Editing a minibinder against a PilZ domain-containing protein

The target is a bacterial PilZ domain-containing protein.

Target sequence: MDRRRQPRVSALLPVRIWGIDANGLPFIQLATAMNISENGALLEGVRCPLRPGEVVDVQYNRMKAEFVVVWAGRAGTHHEGEIGLQSLPAQPCIWDAYLNRAYEFVGEG

Starting minibinder sequence: SEEELVEEFRETFEDFLRKTKRTMARRYGIEVDVEEVLEKYSKIKSPEKYLKLYERMARIESVEEFLEELLRDPDEQ

Backbone model:
């Protein structure tokens, strides 16, 4: 019996991401959320080194939350600058406005 | 509005600085005066200046470069 996973939605959302990178350096930059769910996202355009287990802040519009890096694209590959994120427990879903609009479009009868 | 966007950038930058202050003190023994930096940046009225600041921050490769960027006059070209 298959266990349902949370739906993933393709997107192109401008976000702000900041924190401390894998080398201990502060960073803040713009990036793009390419794929989102209630508790996760794939970001592209991240220039600093991040590794699984690192915690970052991400903001979309005026909503922000802490996420943990679950994977990072390897330098020198076509996945460079991509990171997979999962929200920390008790964090808000910062994509709610976007997801609610997408659901209304699909669910309109 | 442009004013609301500038405020959003300012708020994000403040959150970043406060998070950075703890790490800079613990890891490098360097105290960052967040209030002094924020006061200097409070005069920015252009979202483009914040975007350029973020681009420069994304290129920093050392603690020294980070500190130099914080000390830079945000109105200089």
């Amino acid at each position: 019996m298959d266990r349902r996973r949370q739906p993933r939605v393709s997107a192109l959302l401008p976000v702000r991401i900041w924190g401390i990178d894998a080398n201990g350096l502060p960073f803040i930059q713009l990036a793009t959320a390419m794929n989102i769910s209630e508790n996760g996202a794939l970001l592209e355009g991240v220039r600093c080194p991040l590794r699984p287990g690192e915690v970052v802040d991400v903001q979309y519009n005026r909503m922000k939350a802490e996420f943990v890096v679950v994977w990072a694209g390897r330098a020198g590959t076509h996945h460079e600058g991509e990171i997979g994120l999962q929200s920390l427990p008790a964090q808000p879903c910062i994509w709610d406005a976007y997801l609610n609009r997408a659901y209304e479009f699909v669910g309109e009868g | 509005s442009e004013e609301e966007l500038v405020e959003e950038f300012r708020e994000t930058f403040e959150d970043f600085l406060r998070k950075t202050k703890r790490t800079m003190a613990r890891r490098y023994g360097i105290e960052v005066d967040v209030e002094e930096v924020l006061e200097k940046y409070s005069k920015i009225k252009s979202p483009e200046k914040y975007l350029k600041l973020y681009e420069r921050m994304a290129r920093i490769e050392s603690v020294e470069e980070f500190l130099e960027e914080l000390l830079r006059d945000p109105d200089e070209q």

The structures and binding effects described here, however plausible, are computed predictions rather than measurements.

The first variant, p.Thr12Ile + p.Thr23Glu + p.Glu48Asp, is expected to reduce affinity sharply. In the binder's first helix, Thr12 packs against target Arg16 and Trp18 and hydrogen-bonds to target Gln59. Isoleucine keeps the Trp18 contact but has no hydroxyl for that bond, and it loses Arg16. Binder Glu23 puts a charge against the nonpolar target Ile20, while binder position 48 has no steady contact either way. Both first-helix edits could be costly, and the starting design remains the running best.

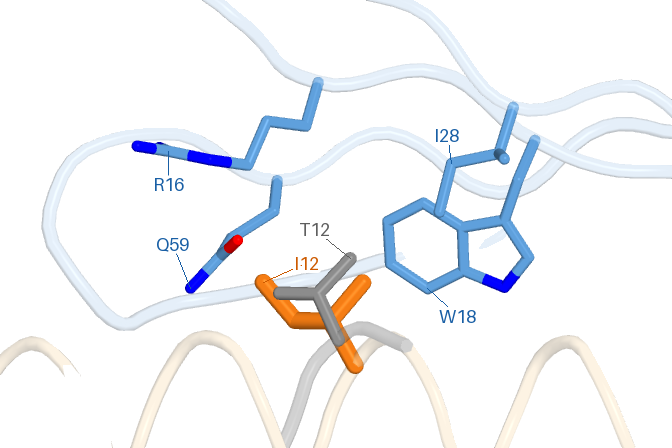
Close-up of p.Thr12Ile with target Arg16, Trp18, Ile28 and Gln59, showing the old side chain in gray, the new one in orange and target residues in blue. Dashes in these pictures mark polar contacts in a single prediction; the text goes by what most predictions agree on, which may be fewer bonds.

With p.Thr23Val alone, affinity is expected to stay about the same. Valine is threonine's nonpolar look-alike and rests on target Ile20 just as threonine does, so the hydroxyl seems dispensable. Elsewhere, binder Tyr54 gains contact with target Arg16, and binder Lys19 loses its salt bridge to target Glu66. The edit is not kept.

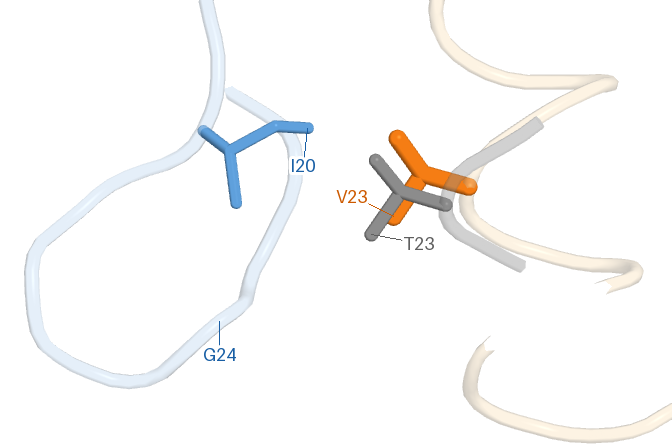
The p.Thr23Val edit beside target Ile20 and Gly24.

The variant p.Phe9Lys is expected to reduce affinity greatly and is dropped. Binder Phe9, in the first helix, lies against target Arg16, and with lysine the binder no longer has a reliably modelled placement. Exchanging an aromatic ring for a positive charge beside an arginine probably both removes packing and adds repulsion.

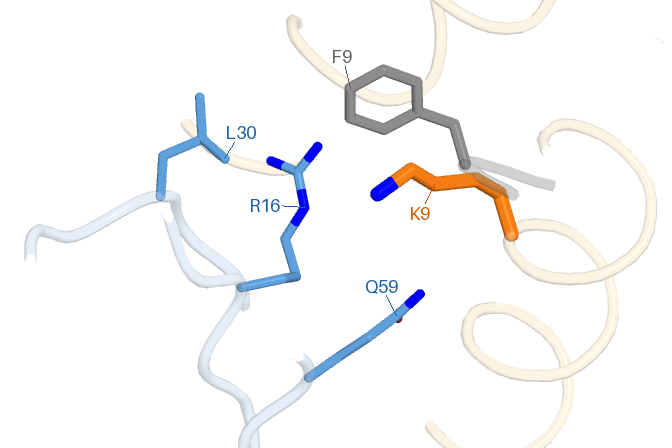
The p.Phe9Lys edit with target Arg16, Leu30 and Gln59.

For p.Glu11Lys + p.Phe16Leu + p.Thr23Ile, the expectation is a steep reduction in affinity. In the running best, binder Glu11 forms a salt bridge with target Arg62, and binder Phe16 nestles among target Trp18, Pro26, Phe27 and Ile28. Lysine reverses the charge, leucine offers less surface, and isoleucine adds bulk near target Ile20. The resulting complex is too uncertain to assign blame, and all three edits are discarded.

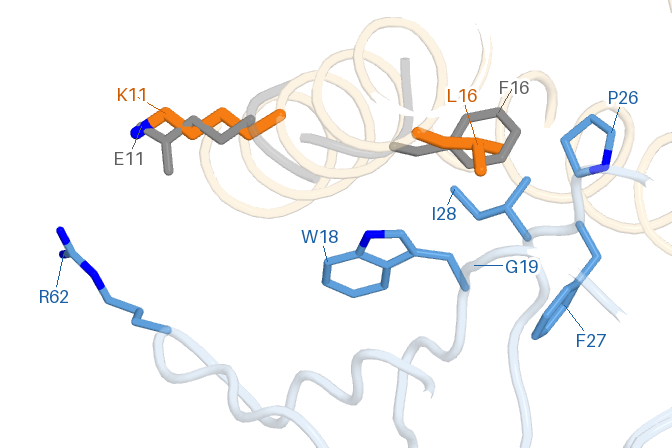
The p.Phe16Leu and p.Glu11Lys edits with target Trp18, Gly19, Pro26, Phe27, Ile28 and Arg62.

Substituting p.Phe9Val is expected to reduce affinity, so phenylalanine stays. The short valine only grazes target Arg16, and binder Glu8 loses its salt bridge to target Arg62. Together with the lysine result, this suggests that the position needs the reach and flat face of a ring, and that being nonpolar is not enough.

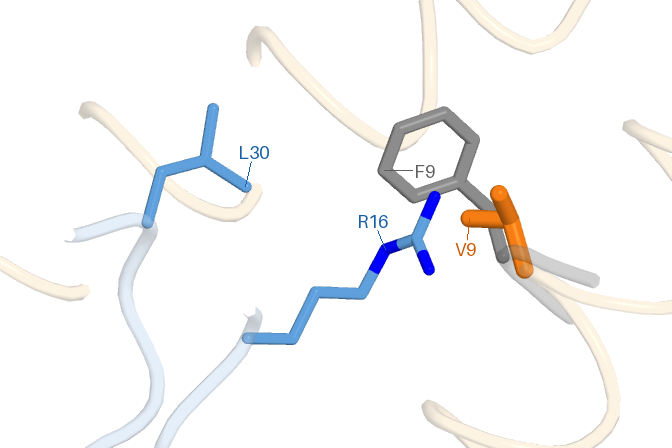
The p.Phe9Val edit near target Arg16 and Leu30.

The pair p.Tyr54Ser + p.Glu55Arg is expected to lower affinity and is set aside. Binder Tyr54, in the third helix, covers target Ile28 and Leu30. Serine gives up that packing for a hydrogen bond to target Arg16, while binder Leu51 slips off Leu30 and binder Glu8 loses its salt bridges. Binder position 55 has no lasting contact before or after, so uncovering the nonpolar patch is the likelier cause.

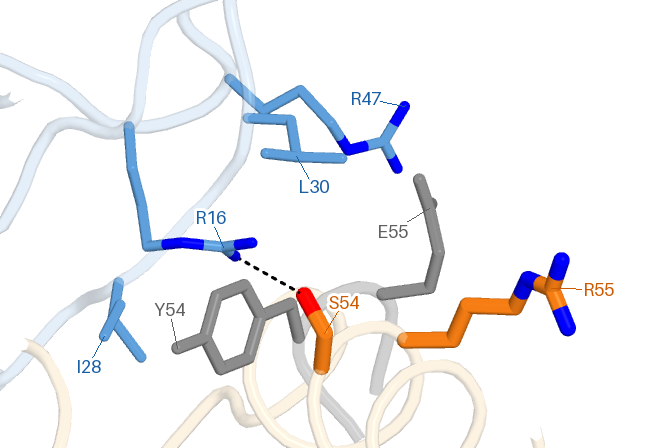
The p.Tyr54Ser and p.Glu55Arg edits with target Arg16, Ile28, Leu30 and Arg47.

Combining p.Thr12Leu + p.Tyr54Asp is expected to reduce affinity severely, and neither is retained. Leucine cannot make binder Thr12's hydrogen bond to target Gln59, and aspartate puts a charge where tyrosine covered target Ile28 and Leu30. Either could hurt, but no dependable bound structure emerges to show which does.

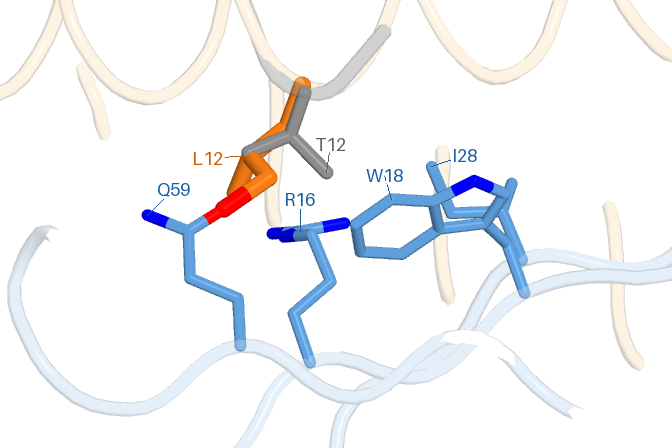
The p.Thr12Leu edit with target Arg16, Trp18, Ile28 and Gln59.

The single edit p.Thr20Ala is expected to enhance affinity. Both residues at this first-helix position pack on target Pro26, and with alanine, binder Tyr54 also reaches target Arg16. Alanine favors helices and has no hydroxyl to bury, so it may let the helix sit more comfortably against the proline. This variant becomes the running best.

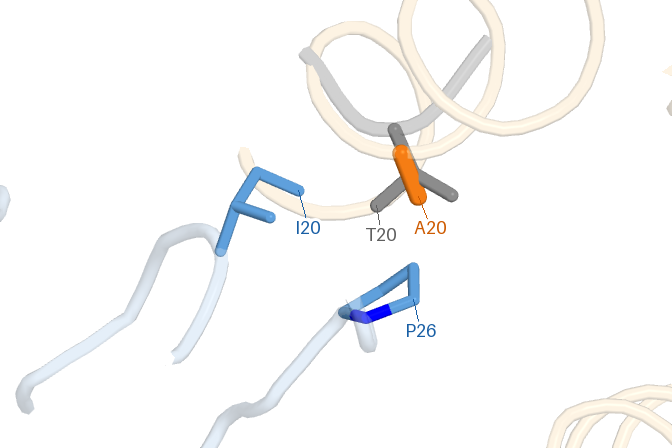
The p.Thr20Ala edit next to target Ile20 and Pro26.

Next, p.Asp15Glu + p.Ala58Gly is expected to leave affinity essentially unchanged. Like aspartate, binder Glu15 lies on target Trp18 and forms a salt bridge with target Lys64, and its longer chain also packs against that lysine. In the third helix, Ala58 only brushes the target, whereas glycine makes a backbone hydrogen bond with target Ile28. Glycine's flexibility might offset these additions, and the pair is not kept.

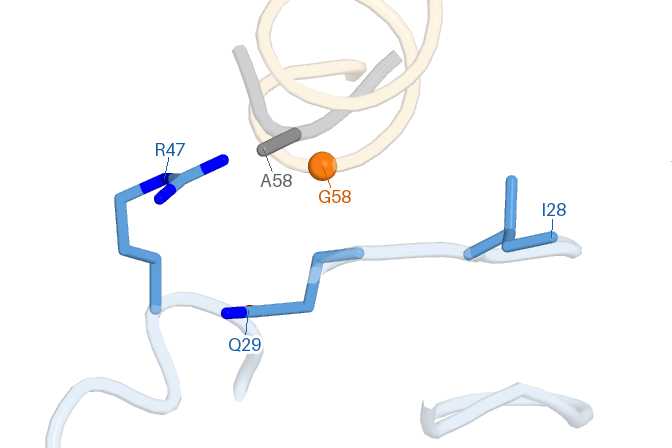
The p.Ala58Gly edit with target Ile28, Gln29 and Arg47.

At the same positions, p.Asp15Trp + p.Ala58Phe is expected to reduce affinity substantially. Binder Trp15 packs on target Trp18, Gln59 and Lys64 but forfeits the salt bridge, and binder Phe58 leans on target Arg47. Other contacts disappear, including binder Arg27 with target Gly24 and binder Tyr54 with target Arg16. One or both rings may push the binder out of position, and the running best stands.

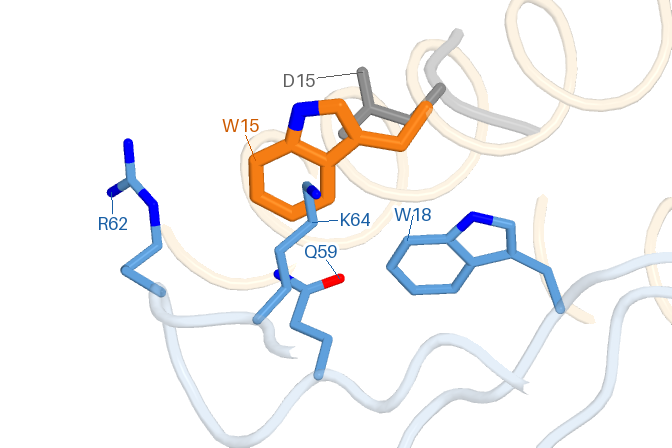
The p.Asp15Trp edit among target Trp18, Gln59, Arg62 and Lys64.

Little change in affinity is expected from p.Glu8Met. Binder Glu8, early in the first helix, has salt bridges to target Arg16 and Arg62, which methionine replaces with packing on both arginines and on target Asn61. A negative charge therefore seems optional here. The edit is not carried forward.

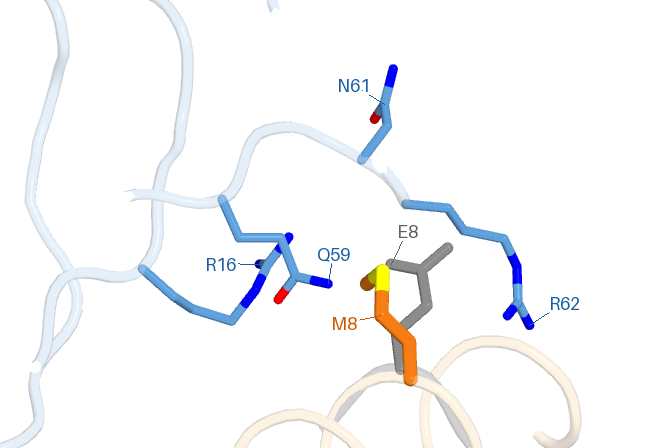
The p.Glu8Met edit with target Arg16, Gln59, Asn61 and Arg62.

The variant p.Phe13Gln + p.Asp15Tyr + p.Tyr28Phe is expected to bring a large reduction in affinity and is dropped. Binder Phe13 hardly reaches target Ile28, though it may support the binder's own fold. Tyrosine at binder position 15 cannot form the salt bridge to target Lys64, and binder Phe28 lacks the hydroxyl that bonds to the backbone of target Gly24. With no trustworthy placement for this variant, these remain possible causes only.

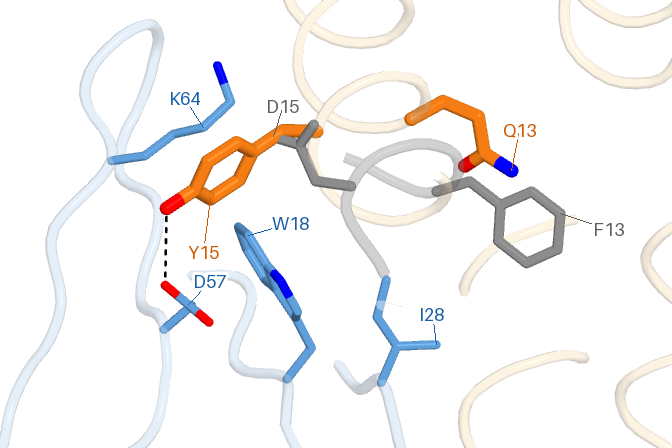
The p.Asp15Tyr and p.Phe13Gln edits with target Trp18, Ile28, Asp57 and Lys64.

Making p.Arg27Leu + p.Ser62Thr is expected to reduce affinity, and the running best is unchanged. Binder Arg27, late in the first helix, hydrogen-bonds to the backbone of target Asn23 and packs on target Gly24. Leucine cannot make that bond and scarcely meets Gly24. Binder loop position 62 only skims target Leu25 with either residue, which points to the lost arginine as the more probable cause.

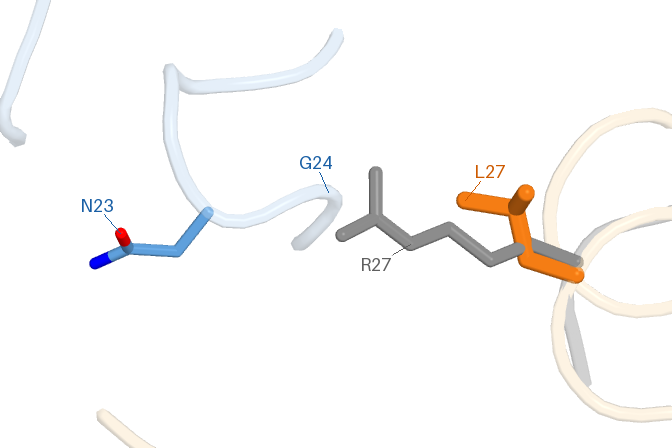
The p.Arg27Leu edit beside target Asn23 and Gly24.

With p.Ala58Ser + p.Val63Pro, affinity is expected to be enhanced, and both edits join the running best. The contacts do not explain the gain. Binder Ser58 has no steady partner, binder Pro63 grazes target Leu25 as valine did, and binder Glu8 even loses its salt bridge to target Arg62. Proline often suits the start of a helix and might steady the binder's fourth, but neither edit is tested alone.

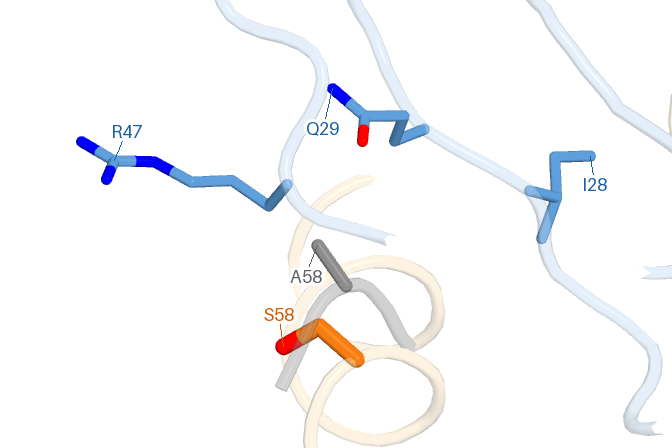
The p.Ala58Ser edit with target Ile28, Gln29 and Arg47.

The combination p.Glu8Ser + p.Thr23Val + p.Arg59Asn is expected to enhance affinity. Binder Ser8 trades the salt bridge with target Arg16 for hydrogen bonds to it through side chain and backbone, and binder Thr12 now bonds to Arg16 too. Binder Val23 stays on target Ile20. In a binder loop, Asn59 lightly meets target Arg47, Cys48 and Pro49, replacing an arginine whose charge lay near Arg47 in the starting design.

Binder Tyr28 also gains packing on target Leu25, and binder Tyr54 returns to Arg16. Since p.Thr23Val alone made little difference earlier, the other edits are the likelier contributors, though neither is isolated. All three enter the running best.

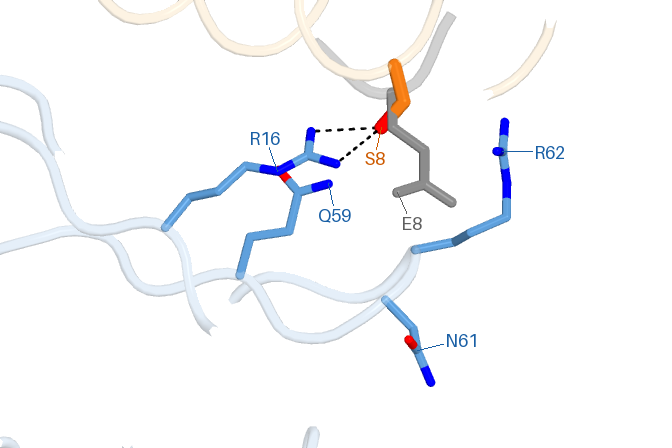
The p.Glu8Ser edit with target Arg16, Gln59, Asn61 and Arg62.

The edit p.Phe16Trp is expected to reduce affinity. Tryptophan keeps the packing on target Trp18, Pro26, Phe27 and Ile28 and adds a hydrogen bond to the Phe27 backbone. However, binder Tyr54 and Ser58 both lose contact with target Gln29. The larger ring may hold the third helix away from the target, and phenylalanine is retained.

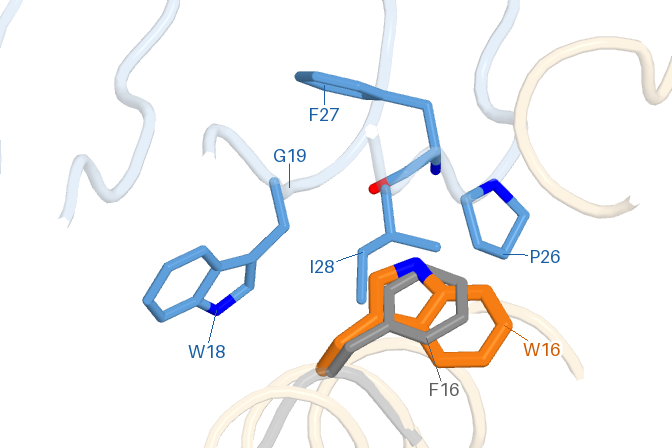
The p.Phe16Trp edit among target Trp18, Gly19, Pro26, Phe27 and Ile28.

For p.Phe66Arg, affinity is expected to fall a long way. Binder Phe66, in the fourth helix, packs on target Pro26, while arginine shifts to target Leu25 and hydrogen-bonds to the Pro26 backbone. That bond probably cannot repay the loss of a ring against proline and the cost of a charge in nonpolar surroundings. The edit is dropped.

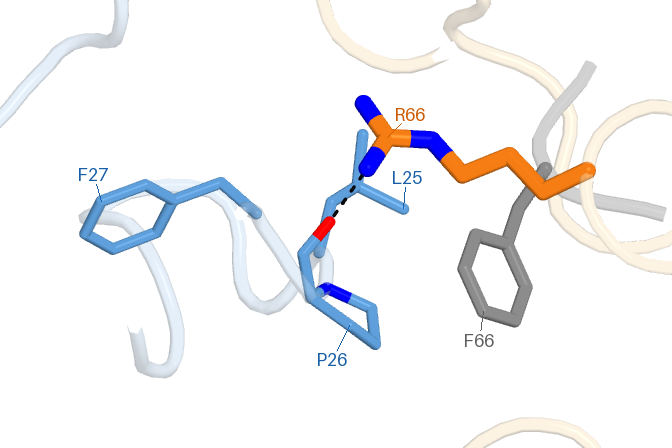
The p.Phe66Arg edit with target Leu25, Pro26 and Phe27.

The variant p.Asp15Ile + p.Ile60Met is expected to have about the same affinity as the running best and is not adopted. Binder Ile15 packs on target Trp18 and Lys64, giving up the salt bridge but also removing a negative charge near target Asp57. In the binder loop, Met60 rests on target Leu25, which isoleucine only brushed. Gains and losses may cancel, and the salt bridge does not appear essential.

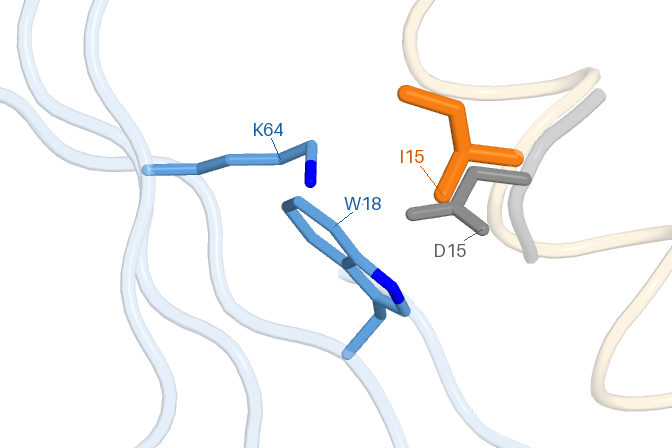
The p.Asp15Ile edit beside target Trp18 and Lys64.

Introducing p.Ser8Gly + p.Ala20Ile is expected to reduce affinity, so neither is kept. Glycine loses the hydrogen bonds from binder position 8 to target Arg16. The binder's new isoleucine touches target Ile20 as well as Pro26, but binder Arg27, Tyr28 and Ser58 lose packing on target Gly24, Leu25 and Gln29, respectively. Crowding would fit the earlier preference for alanine over threonine, although glycine may share the blame.

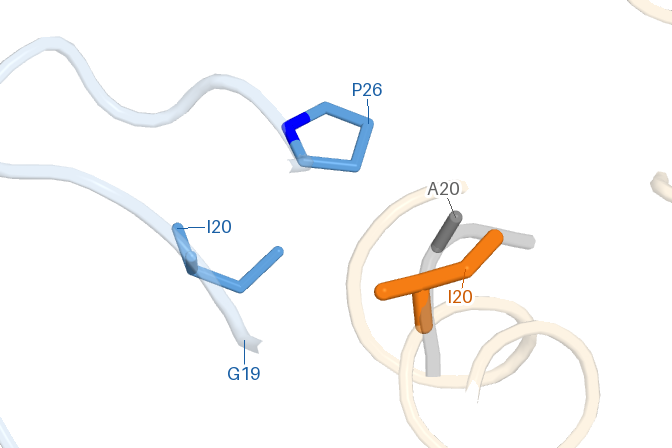
The p.Ala20Ile edit with target Gly19, Ile20 and Pro26.

The best design overall carries p.Glu8Ser + p.Thr20Ala + p.Thr23Val + p.Ala58Ser + p.Arg59Asn + p.Val63Pro. It is expected to have much higher affinity than the starting design, and its interface is modelled with confidence.

Final sequence: SEEELVESFRETFEDFLRKAKRVMARRYGIEVDVEEVLEKYSKIKSPEKYLKLYERMSNIESPEEFLEELLRDPDEQ

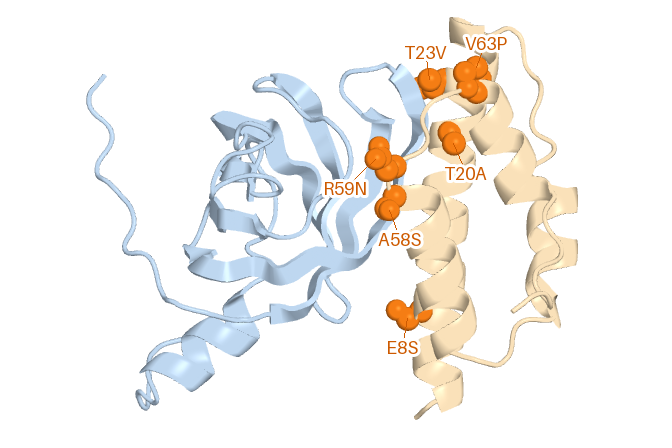
The whole final complex, with the target in pale blue, the binder in pale orange and the side chains that differ from the start as orange spheres.

The predictions favor a binder that covers the target's exposed strands with well-fitted nonpolar side chains. Binder Phe16 sits centrally among target Trp18, Pro26, Phe27 and Ile28. Target Pro26 also takes binder Phe66, Met24 and a small residue at position 20, with alanine the best of those tried. Binder Leu51, Tyr54 and Met57 cover the patch formed by target Ile28 and Leu30, and threonine or valine at binder position 23 suits target Ile20.

Around this core, the predictions favor a ring at binder position 9 against target Arg16, with Ser8 and Thr12 supplying hydrogen bonds to that arginine and Thr12 also bonding to target Gln59. They support keeping binder Arg27 and Tyr28 near target Gly24, and Ser58, Asn59 and Pro63 as they stand, although the evidence for these comes from combined edits. Binder position 15 appears to accept an acid or isoleucine beside target Trp18 and Lys64.

The predictions disfavor replacing binder Phe9 or Phe66 with a positive charge, shrinking Phe9 and enlarging Phe16. Less directly, they argue against small polar residues at binder position 54, larger nonpolar ones at 12 or 20, and rings at 15 or 58. On this target, a new hydrogen bond is not expected to make up for disturbed packing.